User: The target is a RelA/SpoT domain-containing protein from Psychrobacter pacificensis.

Target sequence: MKDSIPSKKQVKKAGEALANSNSSTSEYKKAMQVLSIWRSLHTTPLNTFQTTLRRKVKSLNFYSPIIAQRLKRTPSIILKLQRFQDMNLARMQDIGGLRIVLSTVGEVYRLQKNILEKSSRFDHDLKKLNDYIHDPKPDGYRGLHLIFRYKSVVHPHLDGLLIELNRPDYIGE

Starting minibinder sequence: QSSSSSSGSSSGSAEVLEDIEEILSLMGGAKKEIADLIEEARENPKNAKSTRKKIISIARILIVLARLLIFFLQQ

In silico complex, binder last:
Amino acid sequence: MKDSIPSKKQVKKAGEALANSNSSTSEYKKAMQVLSIWRSLHTTPLNTFQTTLRRKVKSLNFYSPIIAQRLKRTPSIILKLQRFQDMNLARMQDIGGLRIVLSTVGEVYRLQKNILEKSSRFDHDLKKLNDYIHDPKPDGYRGLHLIFRYKSVVHPHLDGLLIELNRPDYIGE
Amino acid sequence: QSSSSSSGSSSGSAEVLEDIEEILSLMGGAKKEIADLIEEARENPKNAKSTRKKIISIARILIVLARLLIFFLQQ
């Protein structure tokens, strides 16, 4: 089987086949292979983001920061495609992400400002900012989501890498 | 015990087992959601039609998960 980098059109078709209960076994198997490659393409951009963000976190001298990479599991990706019938797998924004846990809301907003200032060496396009600290999700989740487009000269641009900034779920009143 | 790195990993069976565990966890969540909806319908019979539609939607999720489970077990 070729290890070629799939086009965004191929990734979209794979997502459709995975969400379609009537896909043939052959179509489903091919779609799983495309998804596996698409997931793996997020690893190098995440390492790049993590290196940059570790430097920023260090320079801001935060108290006990935690930085962890996340790669969405295949069952969760497919379930999301099933839930949102028109979702394009190539544009799914939360396949690759970094979670940065900081001690206070103040530290979260300081890091956000540092990432977004024009002098930042973080030269990727901000596509979306969701402030769930001010506007919590219905389940009570609070956090700041920065979604960036990662540009590559080698393979298709990734439309979303999620940087999730939050604090521990339990913060004394 | 510490972190697991996926660098250069050819151990596909470990990742497959993790995906199977996630599928089973998602199925458990769907089962609990259906059970909660059935209890809600018993307490509020006026919502029976809406509750039935929600249960059908979750059942379709279970079909997707079952197909995925079979796929990983056939690897």

Advisor: The structures and binding effects that follow may be plausible, but all are computed, not measured.

User: The first candidate changes binder Glu22 to Asp. The glutamate, on the first helix, lies against the target's Arg73 and Pro75 and hydrogen-bonds to its Ser76. What happens?

Advisor: The swap is predicted to be neutral, so the starting design remains the parent. Asp22 gives up the Pro75 and Ser76 contacts but forms a salt bridge with Arg73, which may offset the loss.

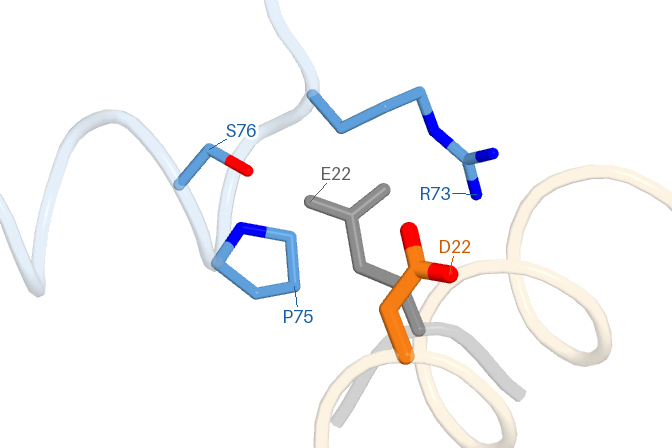
Glu22 to Asp near target Arg73, Pro75 and Ser76, with the old side chain gray, the new one orange and target residues blue. Dashes in these pictures mark polar contacts in a single prediction; the text follows the consensus of the predictions, so the two can differ.

User: What about combining Glu15 to Asp, Glu22 to Ala, Ile61 to Met and Arg67 to Ala? On the target, Glu15 pairs with Arg39 and Arg73, Glu22 meets Arg73, Pro75 and Ser76, and Ile61 touches Leu79. Arg67 rests on Tyr28 and hydrogen-bonds to the backbone of Ser21 and Ser23.

Advisor: The calculation disfavors this candidate, and the parent stays. No reliable bound arrangement emerges. Trimming polar side chains on both helices may remove too many anchors, but no single swap can be blamed.

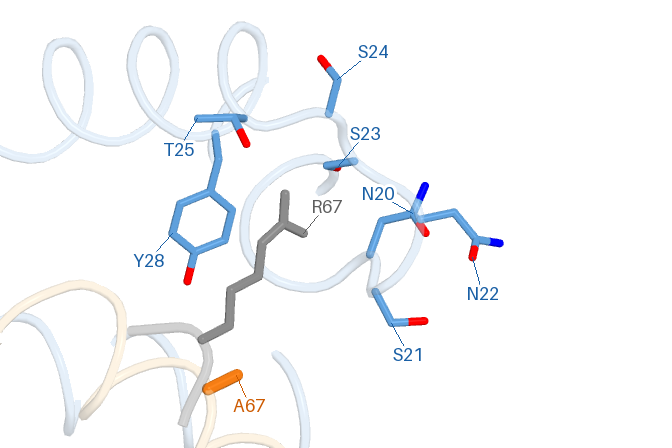
Arg67 to Ala beside the target stretch from Asn20 to Thr25, and Tyr28.

User: And Ile61 to Val alone? This isoleucine, on the binder's second helix, leans on target Leu79.

Advisor: The modelled interface is essentially unchanged, and the swap is not kept. Valine still reaches Leu79, suggesting that isoleucine's extra carbon adds little.

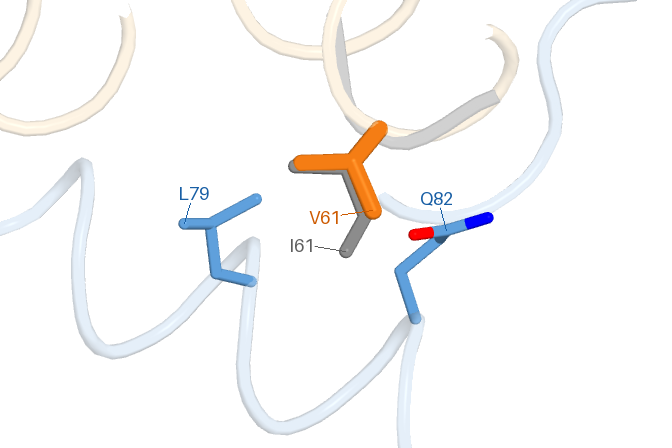
Ile61 to Val with target Leu79 and Gln82.

User: One turn along that helix, Val64 touches the target's Gln82. How does Val64 to Leu fare?

Advisor: It comes out neutral in the calculation, leaving the parent in place. Leucine keeps Gln82 and extends to target Ala19 and Ser21. Elsewhere, binder Glu33 and Ile61 engage target Arg83, and Arg67 adds a hydrogen bond to target Ser23. The contacts don't explain why these additions bring no gain.

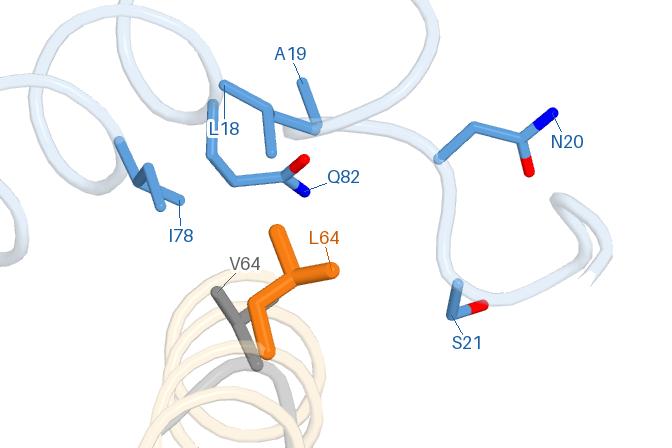
Val64 to Leu among target Leu18, Ala19, Asn20, Ser21, Ile78 and Gln82.

User: Binder Phe71, late in the second helix, sits against target Tyr28, Lys29 and Met32. What does Phe71 to Ser do?

Advisor: It is predicted to be deleterious and is dropped. The model no longer places the binder with confidence, probably because a small hydroxyl side chain cannot cover the largely nonpolar surface beneath the ring.

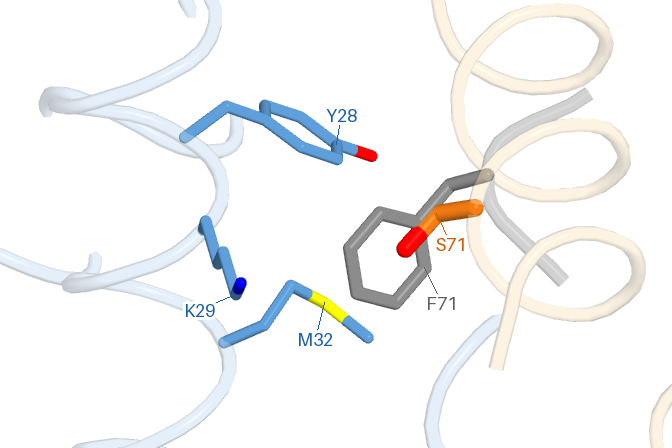
Phe71 to Ser facing target Tyr28, Lys29 and Met32.

User: On the binder's first helix, Ile23 contacts target Pro75. What comes of Ile23 to Ala?

Advisor: The modelled interface improves greatly, and this candidate becomes the parent. Alanine still touches Pro75, while binder Glu33 gains a salt bridge to target Arg83 and Ile61 picks up Gln82 and Arg83. A methyl group may fit against the proline better than a branched chain, letting the helices settle. Similar Arg83 contacts accompany the neutral Leu64 swap, so they are unlikely to be the whole reason.

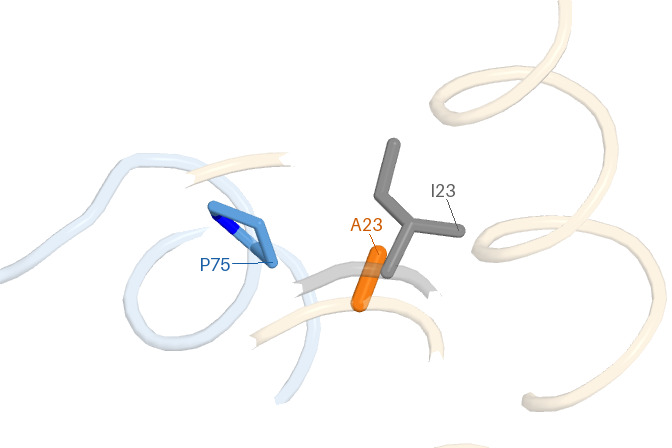
Ile23 to Ala next to target Pro75.

User: In this parent, Phe71 touches target Tyr28 and Met32. What does Phe71 to Ser do here?

Advisor: The swap is disfavored by the calculation, so phenylalanine stays. Serine only grazes those two residues. Even with Ala23 in place, the binder seems to need the ring's broad nonpolar contact.

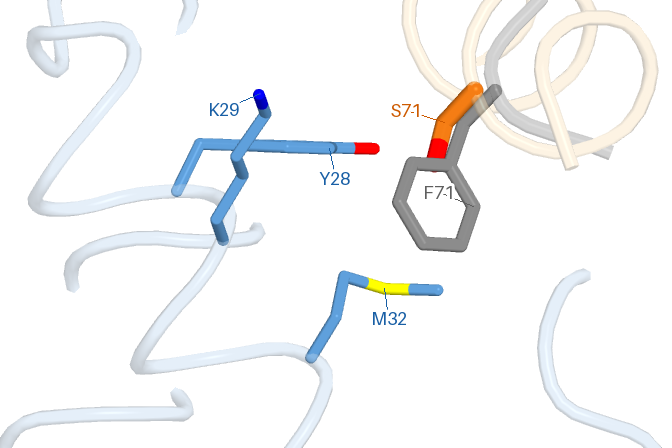
Phe71 to Ser in the Ala23 design, with target Tyr28, Lys29 and Met32.

User: How about Leu26 to Arg? The leucine, on the first helix, covers target Pro75 and Leu79.

Advisor: The modelled interface deteriorates, and the parent is retained. Arginine hydrogen-bonds to target Ser76 and still touches Leu79, but leaves Pro75. Binder Leu65 gains Leu79, whereas Ile61 loses Leu79 and Gln82, and the bridge from Glu33 to Arg83 disappears. A long cation probably suits this nonpolar patch poorly, particularly on a face already bearing arginines.

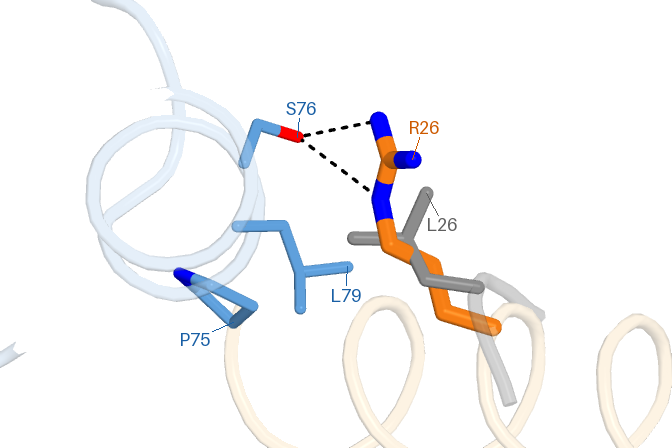
Leu26 to Arg alongside target Pro75, Ser76 and Leu79.

User: Binder Leu68, on the second helix, reaches target Met32, Thr74, Pro75 and Ile78. What is the result of Leu68 to Ala?

Advisor: This swap is predicted to be beneficial and is carried forward with Ala23. The leucine's contacts give way to a hydrogen bond between the backbone of Ala68 and target Tyr28. Binder Val64 now meets target Ala19 and Ile78, and Leu65 meets Pro75. The likely reading is that leucine is a little too bulky, and a smaller residue lets its neighbors approach.

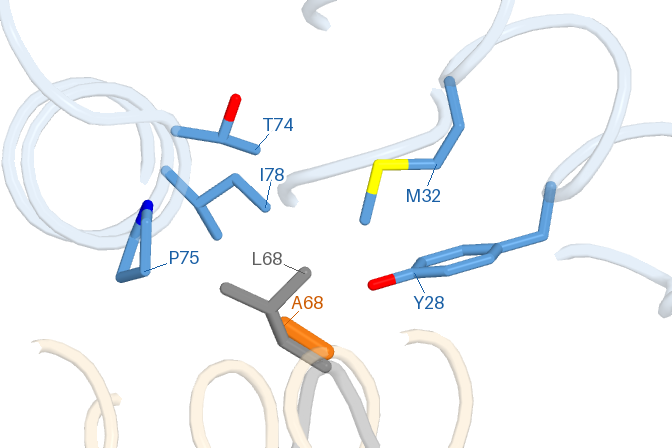
Leu68 to Ala amid target Tyr28, Met32, Thr74, Pro75 and Ile78.

User: Lys46 lies in a binder loop and makes no lasting contact with the target. What about Lys46 to Gln?

Advisor: The predicted effect is neutral, and the parent is unchanged. Glutamine makes no lasting contact either, as expected away from the interface. Binder Glu15 recovers its original salt bridge to target Arg73, without an evident benefit.

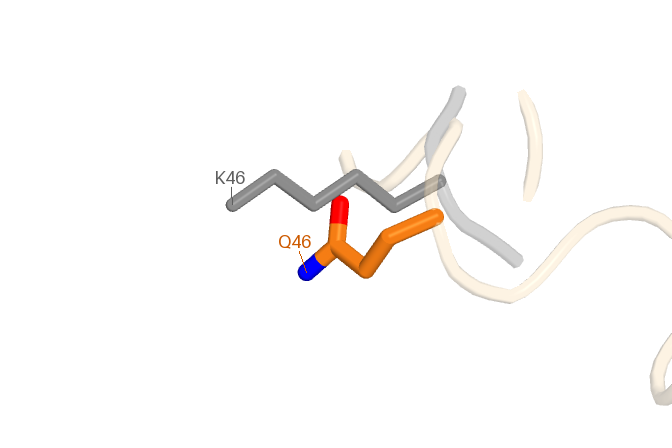
Lys46 to Gln, with no target residue near enough to be drawn.

User: The parent's Ala23 rests on target Pro75. How does Ala23 to Glu turn out?

Advisor: The calculation strongly disfavors it, so alanine remains. There is no dependable model of the complex. Glutamate would presumably crowd the proline and bury a charge against a ring that cannot pair with it. Together with the isoleucine comparison, this points to a tight, nonpolar spot.

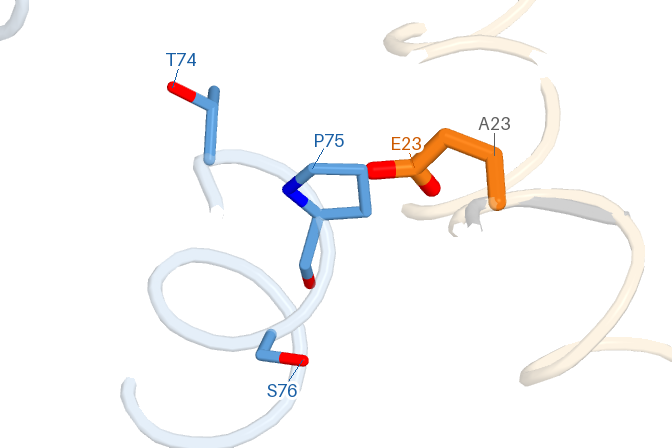
Ala23 to Glu, overlaid on the parent's pose, near target Thr74, Pro75 and Ser76.

User: And Ala68 to Val, where the alanine's backbone hydrogen-bonds to target Tyr28?

Advisor: The modelled interface neither improves nor deteriorates appreciably, and Ala68 is kept. Valine trades that bond for contacts with target Met32, Pro75 and Ile78. Binder Val64 loses Ala19 and Ile78, Ile61 loses Gln82, and Glu15 bridges to Arg73. Gains and losses seem to cancel, so the site apparently accepts valine as well as alanine, with leucine past the preferred size.

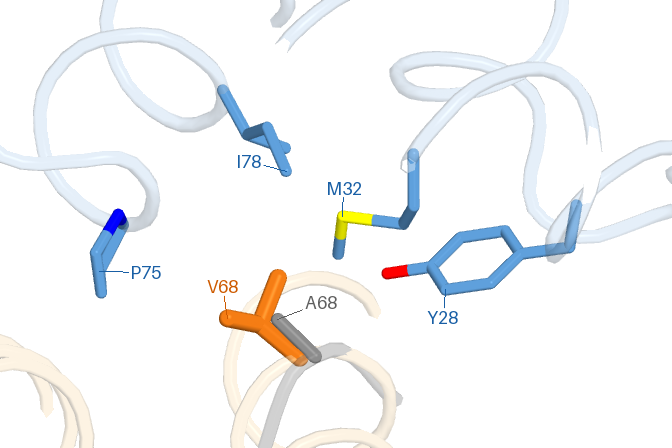
Ala68 to Val with target Tyr28, Met32, Pro75 and Ile78.

User: Binder Glu22 still lies against target Arg73 and Pro75 and hydrogen-bonds to Ser76. What does Glu22 to Asp do in the current parent?

Advisor: Here it is predicted to be strongly deleterious and is discarded. The binder's placement becomes uncertain. Since the same swap is neutral in the starting design, the surroundings evidently matter. Perhaps, with smaller residues at 23 and 68, the binder depends more on glutamate's reach, though the contacts cannot confirm that.

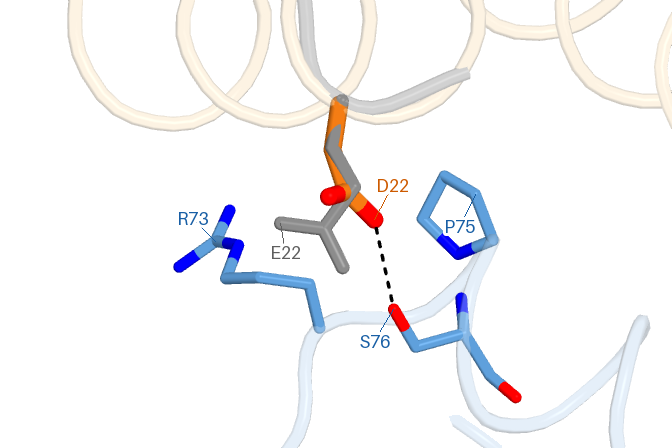
Glu22 to Asp in the Ala23 and Ala68 design, by target Arg73, Pro75 and Ser76.

User: What about Phe71 to Asn? In this parent the ring contacts target Tyr28, Lys29 and Met32.

Advisor: The modelled interface deteriorates sharply, and the parent stands. No convincing docked structure is found. Asparagine is larger than serine but still polar, and probably neither can replace the ring against the tyrosine, the methionine and the lysine's hydrocarbon stem.

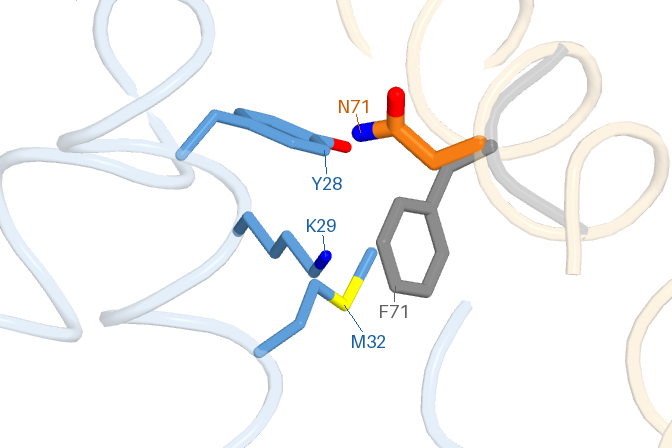
Phe71 to Asn, superimposed on the parent's pose, with target Tyr28, Lys29 and Met32.

User: Another candidate combines Ser4 to Asn, Glu18 to Met, Lys46 to Gln and Ile61 to Asn. Ser4 and Lys46 are in binder loops with no persistent target contact. Glu18, on the first helix, lies along target Arg73 and forms a salt bridge with it, and Ile61 touches Leu79 and Gln82. What is the outcome?

Advisor: The combination is favored by the calculation and becomes the parent. Asn4 and Gln46 stay clear of the target. Met18 lies along Arg73 without the charge pairing, and Asn61 keeps only Leu79. Binder Glu15 regains its bridge to Arg73, and Arg67 adds a hydrogen bond to target Ser23. Methionine may suit the arginine's hydrocarbon stem while other acids pair with its charge. No swap can be credited individually, however, and Gln46 alone is predicted to be neutral.

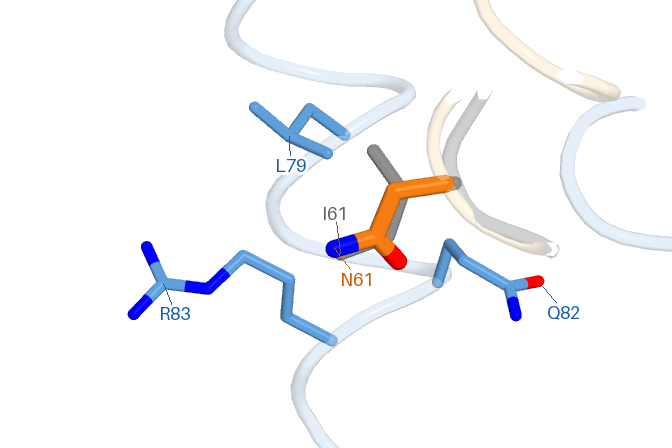
Ile61 to Asn near target Leu79, Gln82 and Arg83.

User: Which design is best overall, and what does this target want from a binder?

Advisor: That last candidate is the best, with a confidently modelled interface that is far more favorable than the starting one. It carries Ala23 and Ala68 together with Asn4, Met18, Gln46 and Asn61.

Final sequence: QSSNSSSGSSSGSAEVLMDIEEALSLMGGAKKEIADLIEEARENPQNAKSTRKKIISIARNLIVLARALIFFLQQ

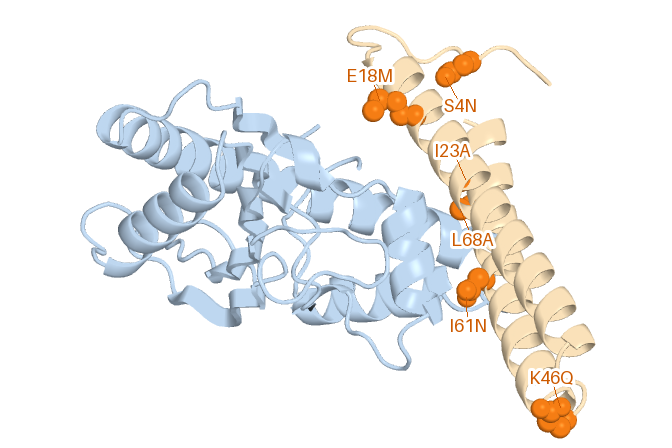
The whole final complex, with the target pale blue, the binder pale orange and side chains that differ from the start as orange spheres.

The predictions favor two helices fitted closely around target Pro75. On the first, that means a small nonpolar residue at binder position 23, leucine at 26 against Pro75 and Leu79, and glutamate at 22 reaching Ser76. Binder Glu15 and Asp19 pair with target Arg73, while position 18 need not be acidic.

On the second helix, they favor alanine or valine at 68 and a large nonpolar side chain at 71, where phenylalanine covers target Tyr28, Lys29 and Met32. Binder Phe72 adds packing on Met32, Thr74 and Pro75, and Arg67 holds the target loop around Ser23, though neither is tested alone. Positions 61 and 64 appear more forgiving.

The calculations argue against bulk at 23 and 68, glutamate at 23, arginine at 26, small polar residues at 71, and shortening Glu22 once both alanines are in place.